Designing a minibinder against a bacterial alpha-hydroxy-acid oxidizing protein

The target is a bacterial alpha-hydroxy-acid oxidizing protein.

Target sequence: MGSQPFDWIAGGAGEEWTLRANREAFHRWSLRPRILTGNAERDLSIDILGAHVPGPWLLAPIGAQTLAHPDGELAVARAAAAAGVPLIVSQAASFSMEEIAAACGEGSRWYQLYWVNDREVVESLVDRAISSGYRAIVLTVDTPVVGLRDRDERNAYSPFRMGHGIGQYTSDPVFRRGLGMVTEESPRAAADAVARMFPNLSLTWKDISWLRSRTDLPLLIKGILTAEDARRSRDAGFDGIVVSNHGGRQLDGVAASLDALPEVRNALGDDAVVLMDSGIRRGTDVVKALALGADAVLLGRPYIYGLAVGGQAGVEHVLRTMMAEIDHALALVGARSTREVDRTYISPGQGPGPVFASLAGRGPPTN

Starting binder: MREELIELLAEYMSEEEVEEILGELSDEEIEQLIEQVKKFMDDPKFGPKRRKYPEDFKEPMIIMVSAFIEDNRKRRDDS

Co-folded model of the target and the binder:
Amino acid sequence: MGSQPFDWIAGGAGEEWTLRANREAFHRWSLRPRILTGNAERDLSIDILGAHVPGPWLLAPIGAQTLAHPDGELAVARAAAAAGVPLIVSQAASFSMEEIAAACGEGSRWYQLYWVNDREVVESLVDRAISSGYRAIVLTVDTPVVGLRDRDERNAYSPFRMGHGIGQYTSDPVFRRGLGMVTEESPRAAADAVARMFPNLSLTWKDISWLRSRTDLPLLIKGILTAEDARRSRDAGFDGIVVSNHGGRQLDGVAASLDALPEVRNALGDDAVVLMDSGIRRGTDVVKALALGADAVLLGRPYIYGLAVGGQAGVEHVLRTMMAEIDHALALVGARSTREVDRTYISPGQGPGPVFASLAGRGPPTN
Amino acid sequence: MREELIELLAEYMSEEEVEEILGELSDEEIEQLIEQVKKFMDDPKFGPKRRKYPEDFKEPMIIMVSAFIEDNRKRRDDS
């Protein structure tokens, strides 16, 4: 077994242009600090969708975490709970949502849903999430098919065929009935059934009304990159939007998520929660995302790298480091709280990216 | 020993960053970190020695080193 698990985690779609663009986008913006503000005490917390969250961030849904460590999603759930950081649990998790809920304990957890092409399985997963104390449903819509990931194609690799990331299905009574109750005895058959079920190019906005009618939980939609789809999501009854290109793992060539964020925020005004992921690494990245219109961000790959190098303790280190970096960035920009961070804290930068010409008749900032 | 750690981390960190790390660690801790770095580099699943994309290992390596340093600070503070 060569490098296939790591390439699946680290890799992006196609030539990985969008994967790299997600990081480069942060370098095109400069922070505008305020001085002498008297911000010795800083409030990182936010109120989001009826919940109090200690910092302006959550853990993104990531599938197949047993690729990184045998304890997988259980270790991450324990670390998130210990750090007070909410966790979004992927439908592509290696453990059941109930096992992850037990590991999370009193920690806040949301459920990320894929609308696979078996409606009864989708309904069963939603009902299980509601009854297991998940606080929100996050519908991911940017995977009607899995992206062309050149690394995984060259490796002929699928973690699901290796038995990773199918625990939500193999624990599901509707899925088990459809397969004939042999999931433990035929892991390959279960994996093949999941693979056949996953694509759903027939899903449309008409299908979404069932989800809103099924639960009073907050609903978020993840994978939004345009003003038009953001407005459509609000009108369909979603309480929140996640601006995301899926960490550059789906359509190569789309904009960096940070570049799409202002368009989505402008389209929605104050009418919906706006989250953002893809490319977050540092506390200053979080402050930039807040300034450009995010209410919070989702952290992805860094916490899986923590899991890979140190299990639960490695994840906890990453989470403590991120919270500390966000707090330090707020201290240096002169903000007293995350809610103070607005567009006045940011400007187009003269970093390594291109310098934009102003339509107001001046060239890019000279700084 | 110091030179060995600098060489092992050269693809992931600047010499200035490694020197800063070295200034925080005892000789025994440096030896332990060298052992952890070598173990990670040889990891058949996640180690950089068998990888086409060695830049991708910068983040996991930095996380491992920073977790090592944090652990040792806690031990010193607890003693």

Every structure and binding outcome here comes from computed models of the complex, and none is measured.

The first mutant changes binder Ser66 to Leu and Ala67 to His, and predicted binding falls sharply. Both original residues sit in helix 4 and hydrogen bond to target His317, Ala67 through its backbone. The mutant cannot be placed reliably, so crowding around His317 is only a guess. The starting design remains the incumbent, the best so far.

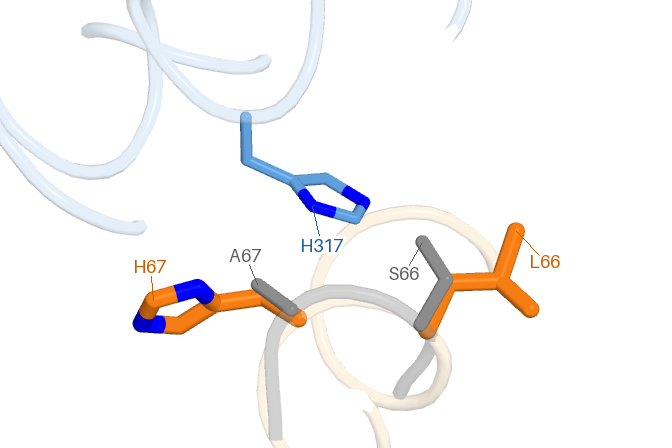
Ser66 to Leu and Ala67 to His, overlaid on the earlier pose near target His317, with old side chains gray, new ones orange and target residues blue. The close-ups each come from a single predicted structure, whose polar contacts are dashed; only those that persist from model to model count as bonds in the text.

With Phe40 to Gln and Glu59 to Asn, the binder is predicted to underperform the incumbent. Phe40 rests against target Val309, while Glu59 forms a salt bridge with target Arg281. Giving up a hydrophobic contact and a charge pair could explain the drop, but the mutant's pose is too uncertain to tell.

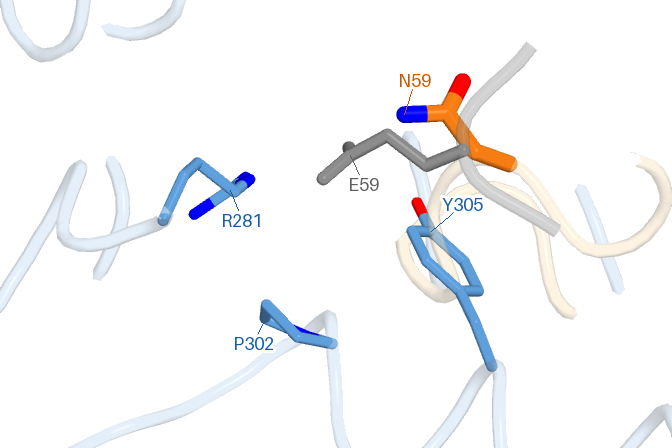
Glu59 to Asn, overlaid on the earlier pose near target Arg281, Pro302 and Tyr305.

Met64 to Leu with Ala67 to Phe is predicted to enhance affinity. Leu64 keeps the contact with target Val309, and Phe67 reaches beyond target His317 to Gly310, Ala313 and Gly314. Such small residues plausibly leave room for a flat ring, though neither mutation is tested alone. Both carry forward.

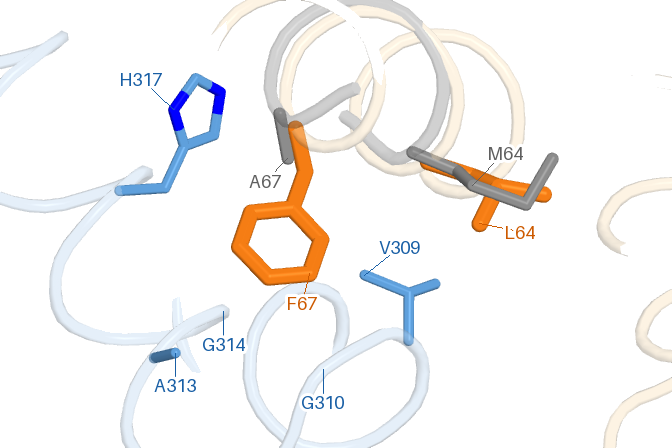
Met64 to Leu and Ala67 to Phe, with target Val309, Gly310, Ala313, Gly314 and His317.

The binder with Arg2 to Lys and Asp56 to Glu roughly matches the incumbent in predicted binding, and is not kept. Binder position 2 has no lasting contact either way. Glu56, like Asp, touches target Phe6 and pairs with Arg151, although it also comes near the like-charged target Asp7.

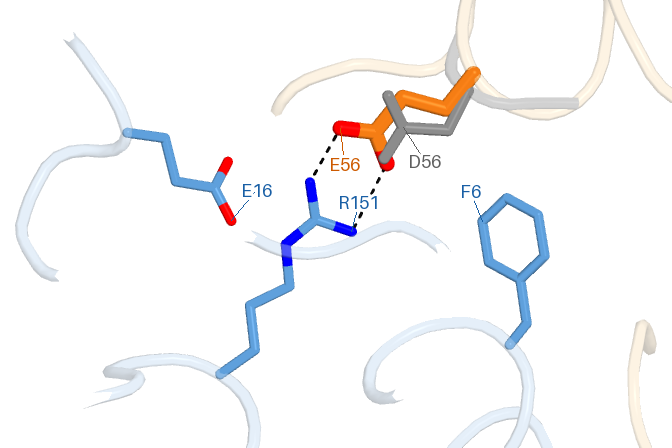
Asp56 to Glu, with target Phe6, Glu16 and Arg151.

Changing Lys45 to Arg and Tyr53 to His has no net effect on predicted binding, so the incumbent stays. Either loop residue at 45 touches target Pro5. His53 gives up the tyrosine's packing against target Arg151 and its hydrogen bond to Arg154, which suggests these matter little at this stage.

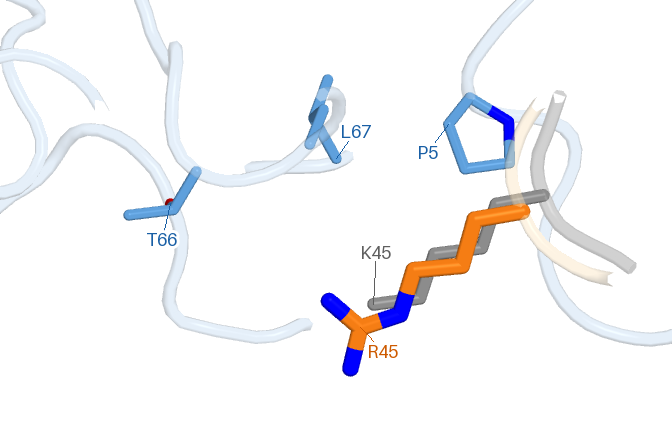
Lys45 to Arg, with target Pro5, Thr66 and Leu67.

A mutant combining Phe40 to Tyr and Tyr53 to Val underperforms the incumbent in the model. Position 40 lets go of target Val309, and position 53 of target Arg151 and Arg154. New backbone hydrogen bonds from binder residues 44 to 46 to target Ser3 apparently do not compensate.

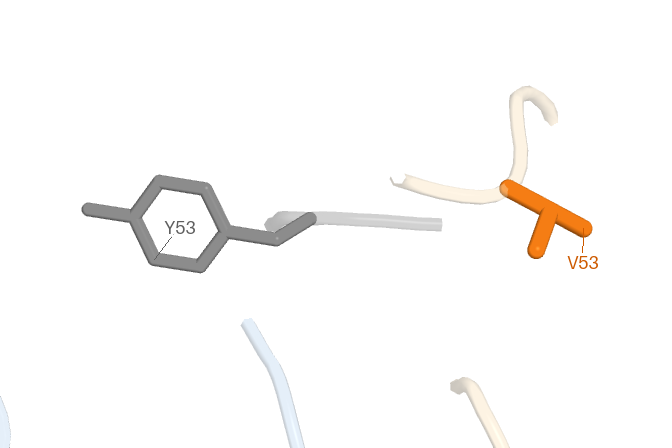
Tyr53 to Val, with the old binder overlaid on the new pose and no target residue near enough to draw.

Phe46 to Pro with Pro60 to Val is expected to reduce affinity. From its loop, Phe46 nestles among target Phe6, Ile9, Ala68 and Ala308, and proline holds none of them. Val60 still meets target Phe6 and Tyr305, so the lost ring is the likelier cause.

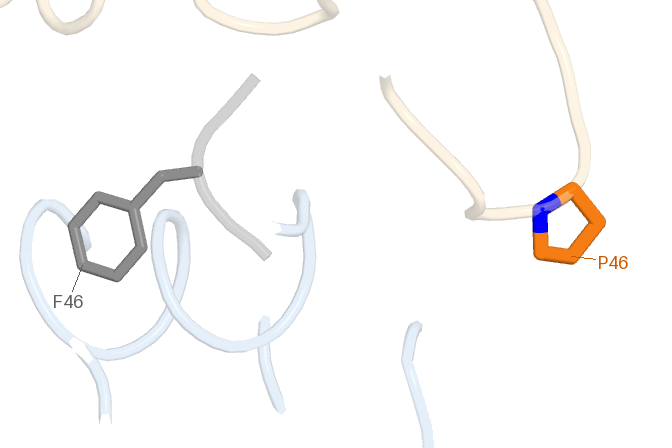
Phe46 to Pro, with the old binder overlaid on the new pose and no target residue within drawing range.

The binder with Phe46 to Ile, Tyr53 to Asn and Asp56 to Leu also trails the incumbent in predicted binding. Ile46 only grazes target Gly2 and Ser3, Asn53 disengages, and Leu56 touches target Arg151 without the salt bridge. The effects cannot be separated, but hydrophobicity alone seems insufficient to hold position 46 in its patch.

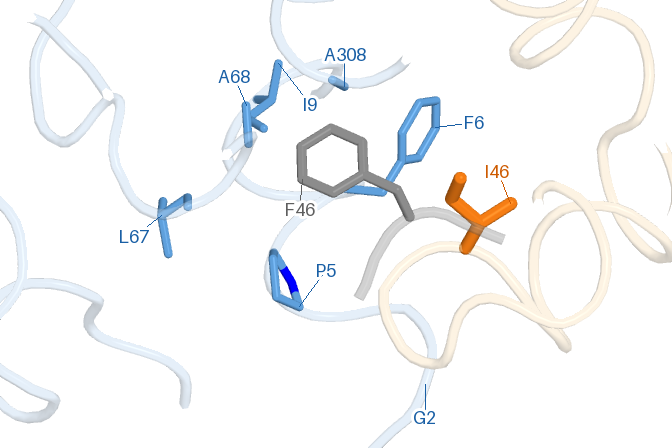
Phe46 to Ile, with target residues including Gly2, Phe6, Ile9, Ala68 and Ala308.

The next mutant changes Arg51 to Gly, Phe57 to Gln and Pro60 to Phe, and predicted binding improves. Phe60 keeps target Phe6 and Tyr305 and adds Val309. Replacing a proline may also steady helix 4. These gains presumably outweigh losing Arg51's hydrogen bond to target Gln4 and Phe57's contact with target Phe6. All three mutations join the incumbent.

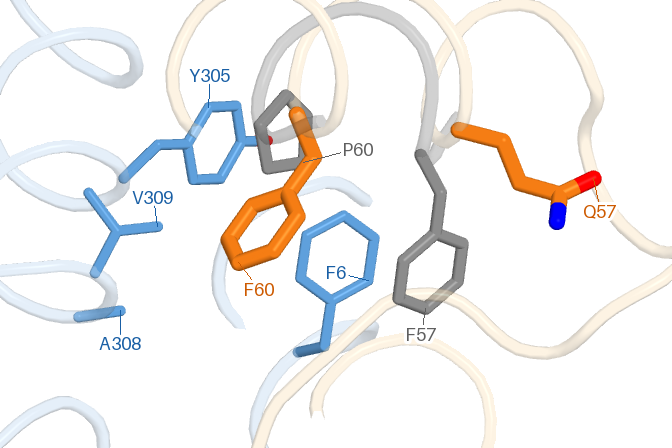
Pro60 to Phe and Phe57 to Gln, with target Phe6, Tyr305, Ala308 and Val309.

With Phe60 to Val and Ser66 to Gly, the binder is predicted to underperform this new incumbent. Valine no longer reaches target Val309, and glycine loses the hydrogen bond to target His317. Either loss could matter, as could glycine's tendency to loosen a helix.

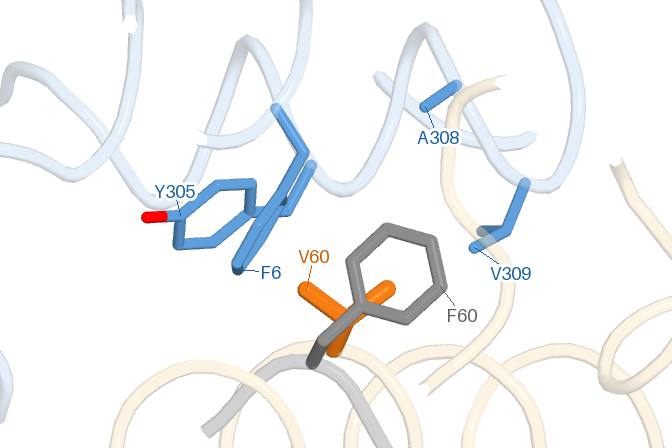
Phe60 to Val, with target Phe6, Tyr305, Ala308 and Val309.

Tyr53 to Phe with Ile63 to Met is predicted to reduce affinity greatly. Phe53 still touches target Arg151 but loses the hydrogen bond to Arg154. Met63 stays on target Tyr305 while trading Pro302 for Gly306 and Val318. Because His53 shed the same hydrogen bond with no net cost, suspicion falls on methionine, though the contacts do not explain so large a drop.

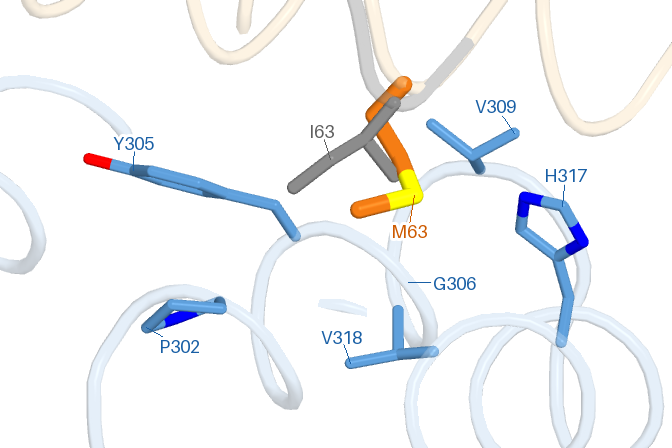
Ile63 to Met, with target residues including Pro302, Tyr305, Gly306 and Val318.

The binder with Pro44 to Leu and Glu59 to Leu is predicted to outbind the incumbent, and replaces it. Where Pro44 only brushes target Ser3, Leu44 lies against target Met1 and Gly2. Leu59 gives up the salt bridge to target Arg281 and sits against Pro302 and Tyr305, rings that plausibly suit leucine better than the polar Asn tried earlier. The pose also shifts, giving binder Asp43 a backbone hydrogen bond with target Ser3 and binder Lys52 a salt bridge with target Asp7, so neither mutation gets sole credit.

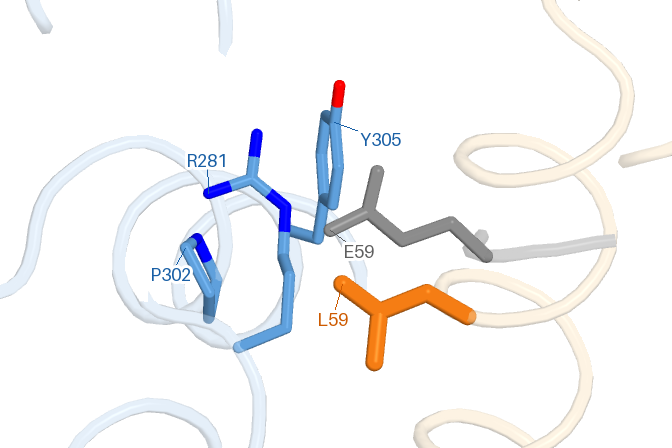
Glu59 to Leu, with target Arg281, Pro302 and Tyr305.

Changing Asp56 to Pro and Phe60 to Tyr severely impairs predicted binding. In the incumbent, Asp56 now hydrogen bonds to target Tyr305. Proline touches target Phe6 and Ala10 but loses that bond. Tyr60 keeps the phenylalanine's partners and adds target Met1 and Phe6, yet the pose moves and binder Lys52 parts from target Asp7.

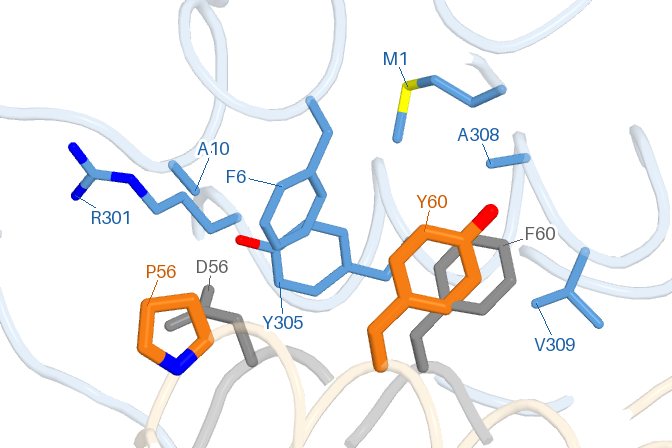
Asp56 to Pro and Phe60 to Tyr, with target residues including Met1, Phe6, Ala10, Tyr305 and Val309.

A mutant pairing Glu11 to Pro with Asp56 to Pro underperforms the incumbent in the model. Binder position 11 makes no lasting contact before or after, while the links from Asp56 to target Tyr305 and from Lys52 to target Asp7 again vanish. That points toward Pro56, although Pro11 could affect the fold.

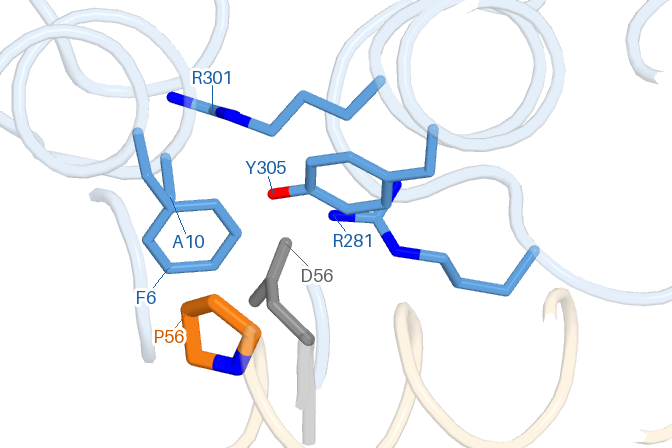
Asp56 to Pro, with target Phe6, Ala10, Arg281, Arg301 and Tyr305.

Together, Phe40 to Ala, Asp56 to Pro and Phe60 to Tyr are expected to reduce affinity. Ala40 loses a faint contact with target Ala308 and Val309, Pro56 again lacks the bond to target Tyr305, and Tyr60 adds target Phe6. Binder Tyr53 also slips off target Asp7 and Ala10. The contacts leave unclear why the drop is smaller with Ala40 than without it.

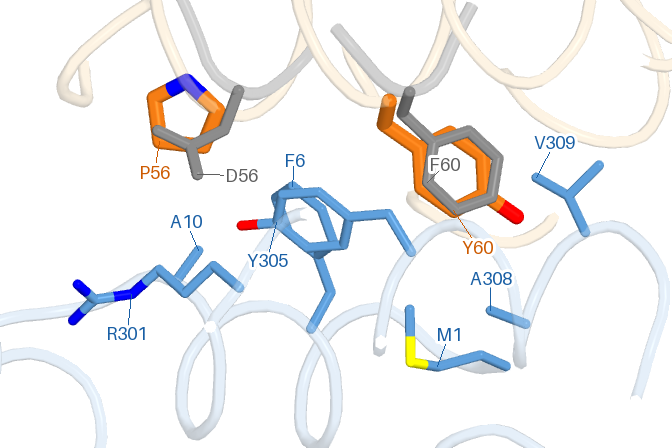
Phe60 to Tyr and Asp56 to Pro, with target residues including Phe6, Ala10, Tyr305, Ala308 and Val309.

The binder with Asp56 to Pro, Glu70 to Tyr and Asp71 to Gln falls far short of the incumbent in predicted binding. Pro56 retains only target Ala10. Tyr70 still leans on target His317 but loses glutamate's hydrogen bond to it and the salt bridge with target Arg320, while position 71 stays out of contact. Losing polar anchors at both ends of this stretch of helix probably compounds the damage.

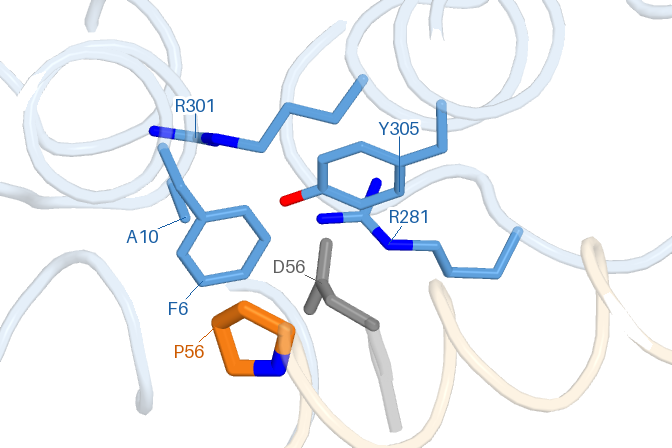
Asp56 to Pro, near target Phe6, Ala10, Arg281, Arg301 and Tyr305.

The best design overall carries Pro44 to Leu, Arg51 to Gly, Phe57 to Gln, Glu59 to Leu, Pro60 to Phe, Met64 to Leu and Ala67 to Phe. It is predicted to bind far better than the start, with a confidently modelled interface.

Final binder: MREELIELLAEYMSEEEVEEILGELSDEEIEQLIEQVKKFMDDLKFGPKRGKYPEDQKLFMIILVSFFIEDNRKRRDDS

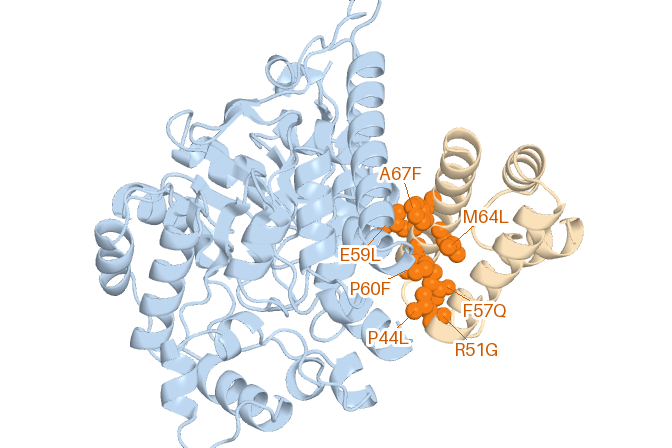
The whole final complex, with the target pale blue, the binder pale orange and side chains that differ from the start as orange spheres.

Against this target, the predictions favor a hydrophobic face on binder helix 4. Leu59 covers target Pro302 and Tyr305, Phe60 spans target Tyr305, Ala308 and Val309, Ile63 and Leu64 gather around target Val309, and Phe67 lies over target Gly310, Ala313 and Gly314. Outside that helix, they favor an aromatic ring at binder position 46 against target Phe6, and Leu44 against the start of the target chain.

They also favor polar anchors flanking that face: Asp56 to target Tyr305 and Lys52 to target Asp7 on one side, Ser66 and Glu70 to target His317 on the other, with Glu70 also pairing with target Arg320. The mutations come in groups, so the warnings are inferences, but the predictions argue against proline at binder position 56, losing the ring at 46, replacing Phe60 with Val or Tyr, methionine at 63, and removing the hydrogen bonds at 66 and 70.